Client: The target is ribonuclease VapC from Cyanophyceae, with this sequence: MKILYDTSVLIAALLVEHTSHNLAFPKLELARRGEVKGYISTHSLAEIYAVITRLPQPLRVLPAEAEVAIADLLEYLEPVPLLTQEYQKAIALMTTQKLGGGGIFDAVIAQAALKVEADCILTLNPKDFTRLGDEIAVRVQMPE

The starting design is a 64-residue minibinder: ESLYLRLLKLSLRQMQRWDRALQEKYNKSTDEKERAKLAKELAETAEYIKNIKKKIAAQEAAEQ

Here is the predicted structure of the unmutated complex.
Amino acid sequence: MKILYDTSVLIAALLVEHTSHNLAFPKLELARRGEVKGYISTHSLAEIYAVITRLPQPLRVLPAEAEVAIADLLEYLEPVPLLTQEYQKAIALMTTQKLGGGGIFDAVIAQAALKVEADCILTLNPKDFTRLGDEIAVRVQMPE
Amino acid sequence: ESLYLRLLKLSLRQMQRWDRALQEKYNKSTDEKERAKLAKELAETAEYIKNIKKKIAAQEAAEQ
Repeated sequence: MKILYDTSVLIAALLVEHTSHNLAFPKLELARRGEVKGYISTHSLAEIYAVITRLPQPLRVLPAEAEVAIADLLEYLEPVPLLTQEYQKAIALMTTQKLGGGGIFDAVIAQAALKVEADCILTLNPKDFTRLGDEIAVRVQMPE
Repeated sequence: ESLYLRLLKLSLRQMQRWDRALQEKYNKSTDEKERAKLAKELAETAEYIKNIKKKIAAQEAAEQ
């Protein structure tokens, strides 16, 4: 089974105090134990850093701590980069659905899942992915 | 060391930094309403740190 973990699930799994930690963390552990093949978009590497270093206290993570946490993820999640043509495919997901704005980053993550033929896109925000079309929607799951 | 234990230790560091920040604000505050609010936050944070330390000890014992 191939799972692409989106940014929301990864942040919840990494923070013990996150309200969804108890749902997200066991799903991440499946990848760490090798029970599933886990993937992460390279966009999510930057997004995790940006989010967790700027959380309100007491959840804020120091820059060096964020670096370690992301490096740890990369020990068992395979990073999925996108080339120019694959960014153009992500943009096409948006334009086909007549969507604009910051959802483009969810389209980048979704395109990474298509690139590796992931069976599942695991997210806490399923509507942000299902709106990108049926090919994406059929792969979307929440932890639980 | 397991992933869960590493995350618990991160949580402890986060809460200890927050505790120190709250103590500094409390020590500098002269407003009675603000001090009462900070005292409540300090007590809640201290209890949370105590609970994280218990979880860490239990997890370390389980991993032996």

Consultant: All structures and binding outcomes here are computed predictions rather than measurements.

Client: The first mutant is Y4L/R17M, in the binder's first helix. Y4 rests on target F25, while R17 lies against target L62 and forms a salt bridge with E65. Does the pair disrupt association with the target?

Consultant: Yes, predicted association is severely disrupted, so the starting design remains the current lead. L4 still meets F25, but M17 makes no lasting contact. Losing the salt bridge probably contributes, though this mutant cannot separate the two replacements.

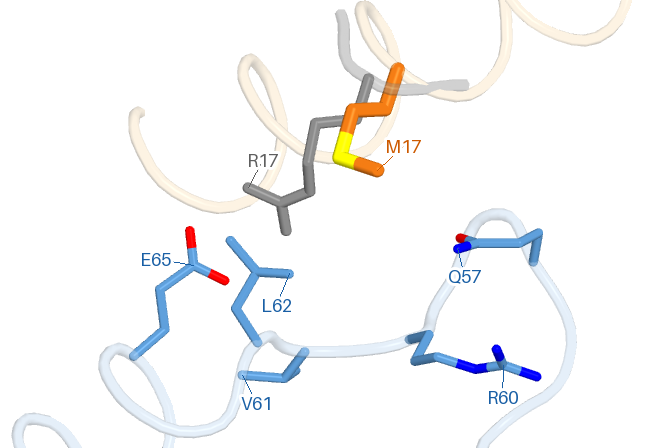
R17M is shown with the old side chain in gray, the new one in orange, and target Q57, R60, V61, L62 and E65 in blue. Only one of the repeated predictions is pictured each time, with dashes for its possible hydrogen bonds; the discussion ignores those that don't recur across predictions.

Client: True or false: Y4Q, replacing the ring that sits on target F25, would cost the binder some binding.

Consultant: False; predicted binding is about the same, and the current lead stays. Q4 also lies against F25, which suggests that this contact needs no aromatic ring.

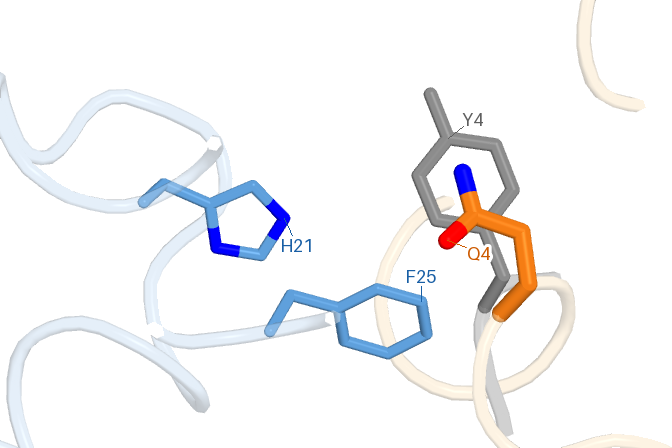
Y4Q is shown with target H21 and F25.

Client: Binder Q14 hydrogen-bonds to the backbone of target L59, and I52, in the binder's second helix, only grazes target E17. How should Q14W/I52R rank against the current lead?

Consultant: Far below it in predicted binding. The binder has no reliable placement, so there are no new contacts to read. Tryptophan may be too bulky beside the target loop, but either replacement could be responsible.

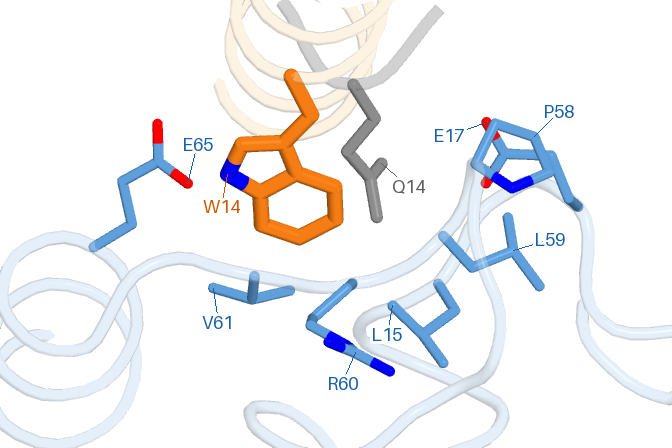
Q14W is shown with target E17, P58, L59, R60 and V61.

Client: Take R17M alone, replacing the arginine that meets target L62 and E65. Is this mutant a weaker or stronger partner?

Consultant: Weaker, the prediction suggests. M17 keeps the L62 contact, but a neutral side chain cannot form the salt bridge, which likely explains the loss. The drop is smaller than with Y4L/R17M, so Y4L seems to add harm in that pair.

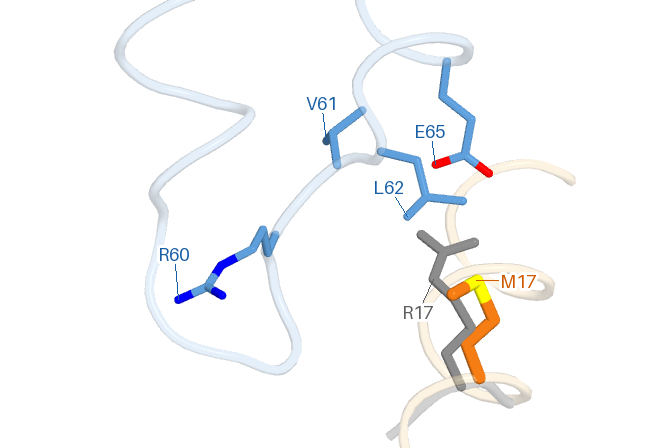
R17M is shown with target R60, V61, L62 and E65.

Client: Hypothetically, would R17K, at that same contact with target L62 and E65, make binding worse or better?

Consultant: Much worse, as modelled, with no dependable bound arrangement. Positive charge alone appears insufficient; arginine's reach and its flat, hydrogen-bonding guanidinium group may matter. Why lysine fares worse than methionine is unclear.

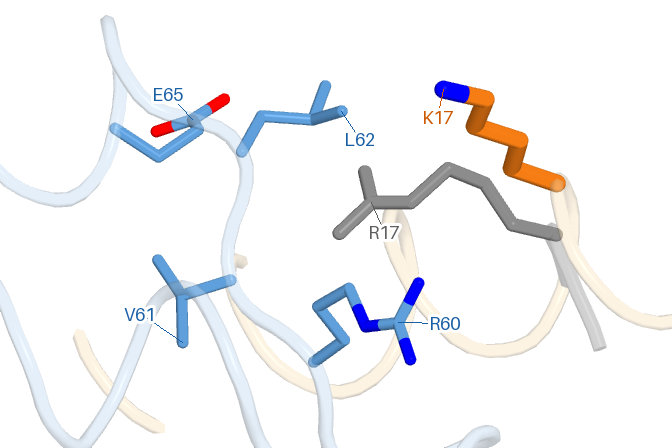
R17K is shown with target R60, V61, L62 and E65.

Client: Could Q14E, replacing the amide bonded to the backbone of target L59, give the binder a tighter hold?

Consultant: No, a far looser hold is predicted, and the binder's position becomes uncertain. Glutamate is about the size of glutamine, but is charged and lacks its hydrogen-bond donor. The target loop probably favors a neutral donor here.

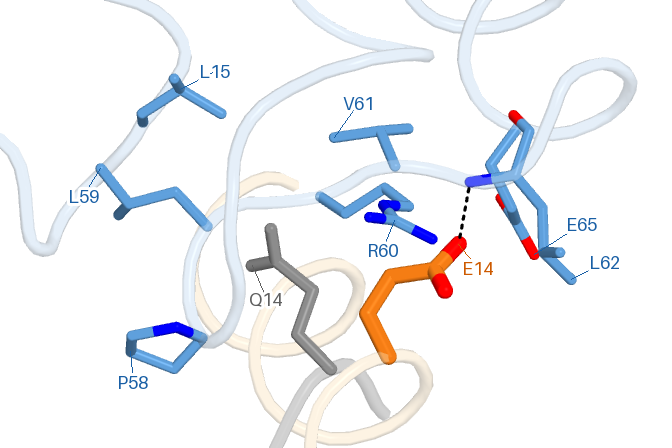
Q14E is shown with target P58, L59, R60, V61 and E65.

Client: A21, further along the binder's first helix, has no stable contact with the target. Does A21I disrupt association?

Consultant: No, association is predicted to improve, and this mutant becomes the current lead. I21 reaches target Q57, plausibly covering surface that alanine is too short to bury. Meanwhile, binder S11 takes over from L8 in touching target V16.

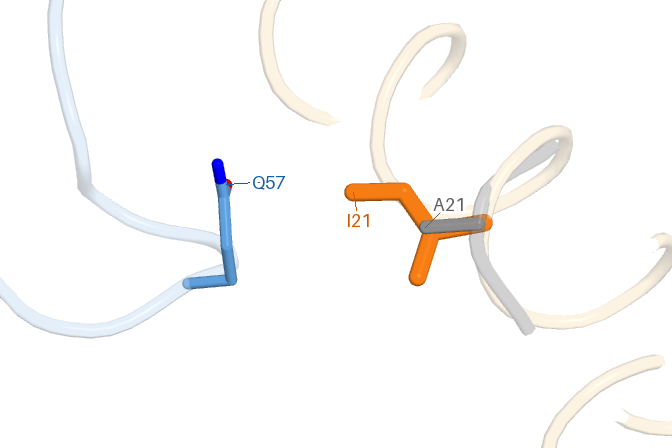
A21I is shown with target Q57.

Client: In the first helix, binder L7 nestles against target L14 and F25. True or false: L7V would cost some binding.

Consultant: False; it gains predicted binding, so L7V joins A21I in the current lead. V7 keeps both contacts and adds target V16, while binder E1 gains a backbone hydrogen bond to target R32. The shorter, branched side chain may sit more snugly in this hydrophobic patch.

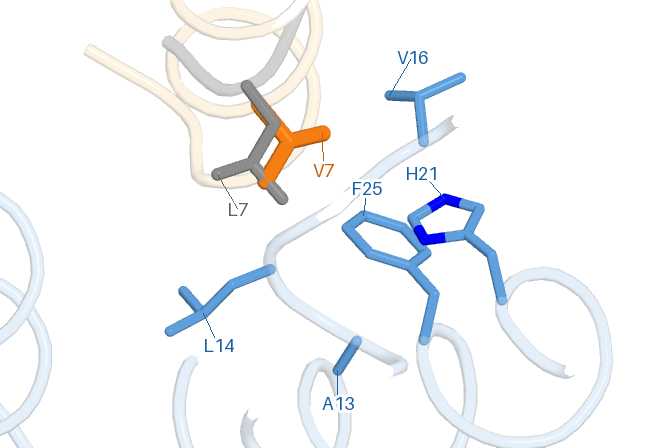
L7V is shown with target L14, V16 and F25.

Client: Next door, binder R6 leans on target D72 and forms salt bridges with D72 and E75. How should R6K rank against the current lead?

Consultant: About level in computed binding, so it is not carried forward. K6 keeps those contacts, although the bond from binder E1 to target R32 disappears. This acidic patch seems to accept either positive side chain.

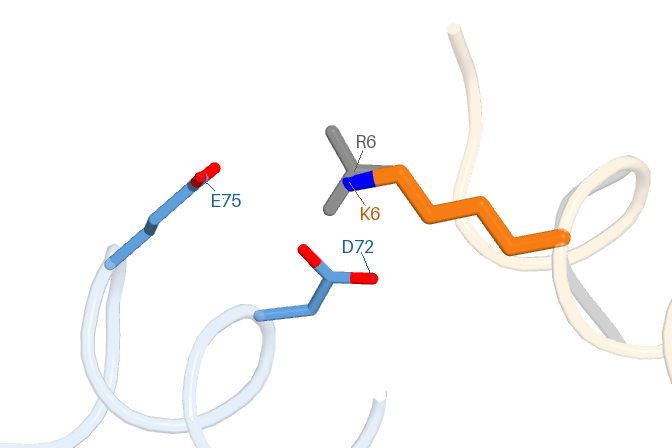
R6K is shown with target D72 and E75.

Client: L10, one turn along the binder's helix, sits against target V61 and E65. Is the L10V mutant a weaker or stronger partner?

Consultant: Weaker, going by the prediction. V10 loses those contacts and only brushes target L14 and L15, though binder Q14 now rests on target L59. Valine is probably too short to fill leucine's space.

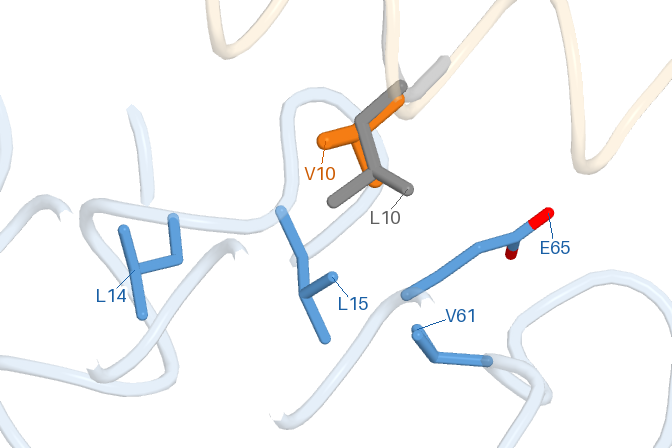
L10V is shown with target L14, L15, V61 and E65.

Client: E1, at the binder's tip, has that backbone hydrogen bond to target R32, and L10 meets target V61 and E65. Would E1R/L10W make binding worse or better?

Consultant: Far worse, in the prediction, and no trustworthy complex emerges. Tryptophan could crowd the site that leucine occupies, but its effect cannot be separated from that of E1R.

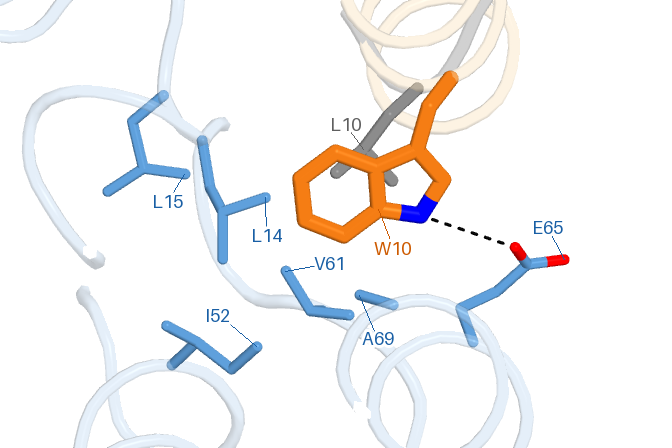
L10W is shown with target L14, L15, V61, E65 and A69.

Client: In the first helix, binder Y4 touches target F25, and M15 lies against target E17 and P58. Could Y4M/M15H give a tighter hold?

Consultant: Yes, a tighter hold is predicted, and both replacements enter the current lead. M4 stays on F25, while H15 keeps P58 and hydrogen-bonds to E17. Binder Q14 settles against target L59, but binder S11 and Y48 lose their hydrogen bonds to E17, and I21 leaves target Q57. Histidine may suit the acidic E17 better than methionine does, though neither replacement can take the credit alone.

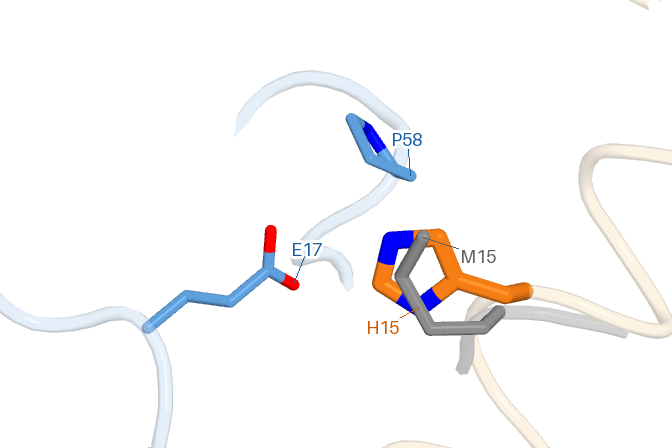
M15H is shown with target E17 and P58.

Client: Binder V7 now touches target L14 and V16. Does going back to leucine with V7L disrupt association?

Consultant: No, modelled association is essentially unaffected, and the current lead keeps V7. L7 meets target L14 and F25, while binder R6 loses its close fit against target D72 and its salt bridge to E75. Valine's earlier advantage apparently depends on the surrounding sequence.

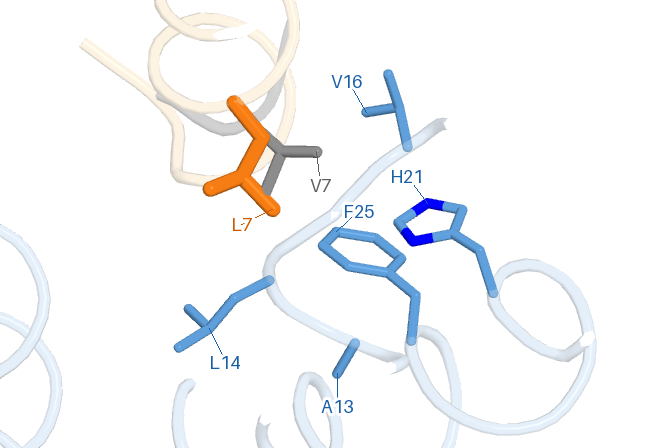
V7L is shown with target L14, V16 and F25.

Client: E41, in the binder's second helix, makes no sustained target contact. True or false: E41Q would cost some binding.

Consultant: False; binding is expected to be retained, and the current lead is unchanged. Q41 is also away from the target, so removing this charge probably matters little to the interface.

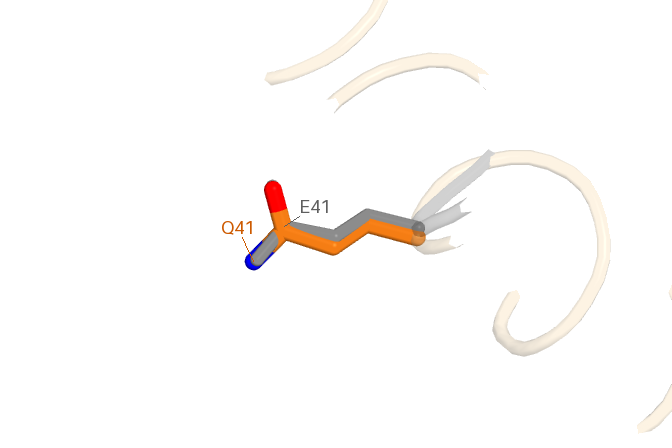
E41Q is shown with no target residue near enough to draw.

Client: Binder M4 rests on target F25, and R6 pairs with target D72 and E75. Where should M4K/R6W rank against the current lead?

Consultant: Roughly level in predicted binding, so neither replacement is kept. K4 still touches F25, W6 lies on target V68 and A69, and binder L3 picks up target E29. New nonpolar contact may offset the lost salt bridges.

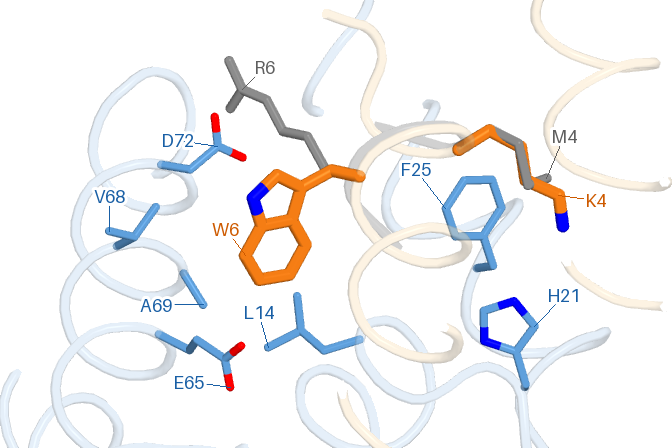
M4K/R6W is shown with target F25, V68, A69 and D72.

Client: L10H puts histidine where the binder's leucine meets target V61 and E65. Is this mutant a weaker or stronger partner?

Consultant: Much weaker, as computed. H10 touches the same residues, and binder R6 no longer presses against target D72, which hardly explains so large a drop. Burying a polar ring in a site suited to leucine may be the cost.

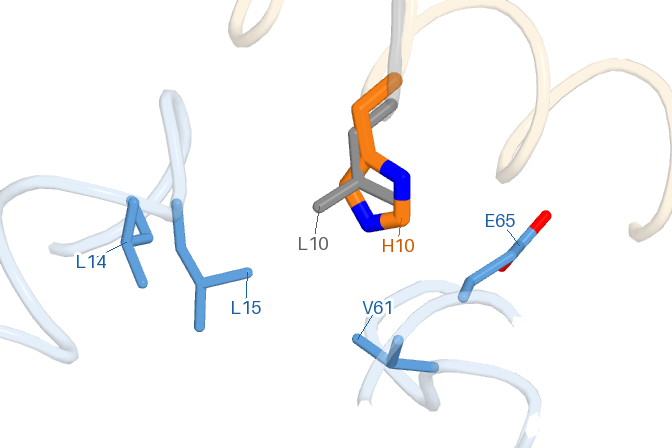
L10H is shown with target L14, L15, V61 and E65.

Client: Hypothetically, would L10Y, at the same contact with target V61 and E65, make binding worse or better?

Consultant: Far worse, by the prediction. Y10 instead reaches target A69 and hydrogen-bonds to D72. Binder L3 gains target E29, but binder R13 loses its salt bridge to E65. The ring seems not to fit leucine's site, and its new contacts do not compensate.

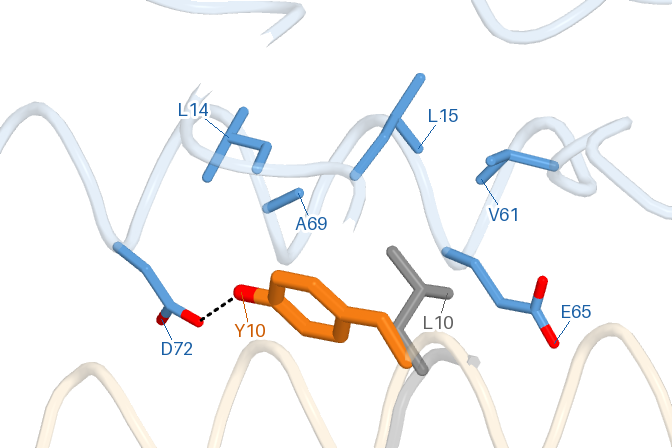
L10Y is shown with target V61, E65, A69 and D72.

Client: Near the start of the first helix, binder L3 lies among target F25, L28 and R32. Could L3R give a tighter hold?

Consultant: No, the predicted hold stays similar, and the current lead keeps L3. R3 retains those neighbors and adds a salt bridge to target E29 and a hydrogen bond to Y76, while binder I21 regains target Q57. The cost of stripping water from charged groups may cancel these gains.

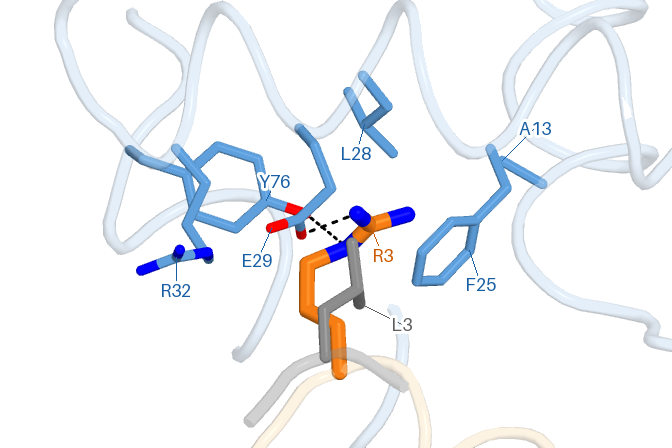
L3R is shown with target F25, L28, E29, R32 and Y76.

Client: Binder V7 contacts target L14 and V16, and L10 contacts target V61 and E65. Does V7F/L10F disrupt association?

Consultant: Yes, association is heavily disrupted in the prediction. F7 spreads over target A13, L14, F25 and L28, while F10 keeps only V61. Binder L3 gains target Y76, but R6 eases away from target D72 and R13 loses its bridge to target E65. The rings may push the helix out of position, though their separate effects are unknown.

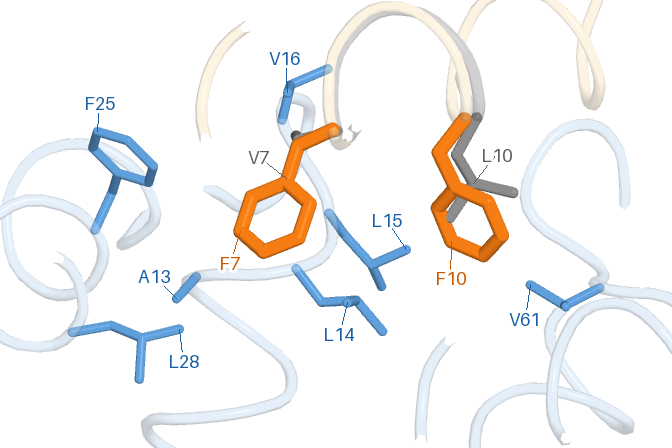
V7F/L10F is shown with target A13, L14, V16, F25, L28 and V61.

Client: Which design comes out best overall?

Consultant: The current lead, Y4M/L7V/M15H/A21I, which is predicted to bind far better than the start: ESLMLRVLKLSLRQHQRWDRILQEKYNKSTDEKERAKLAKELAETAEYIKNIKKKIAAQEAAEQ

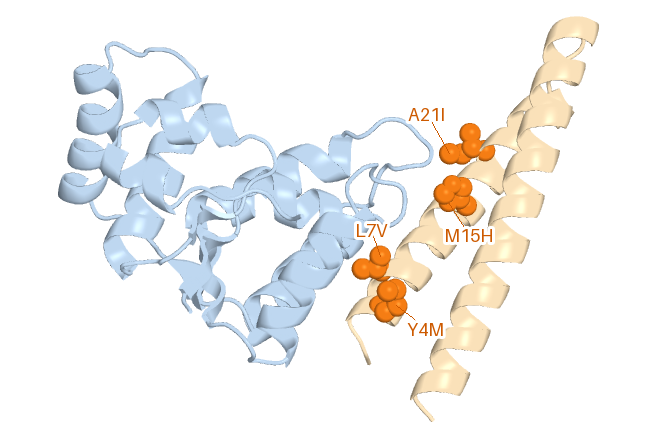
The whole final complex is shown with the target in pale blue, the binder in pale orange, and the side chains that differ from the start as orange spheres.

Client: What does this target want from a binder?

Consultant: The predictions favor an interface carried by the binder's first helix, with L10, Q14 and R17 the most demanding of the positions varied. They favor leucine at 10 against target V61 and E65, a neutral amide at 14 for the backbone of target L59, and arginine at 17 to reach target L62, E65 and the R60 backbone. Binder R13 also pairs with E65, W18 covers target Q57 and P58, and Y48 meets target E17, though no mutant tests these.

Around that core, predicted gains come with isoleucine at 21 and with methionine at 4 and histidine at 15 together. Position 7 suits a modest aliphatic side chain against target L14, with valine and leucine about equal in the final setting. Positions 3, 4 and 6 accept some quite different side chains, and extra contacts there need not improve predicted binding.

The predictions argue against shortening L10 or giving it a ring, making Q14 acidic, or trading R17 for methionine or even lysine.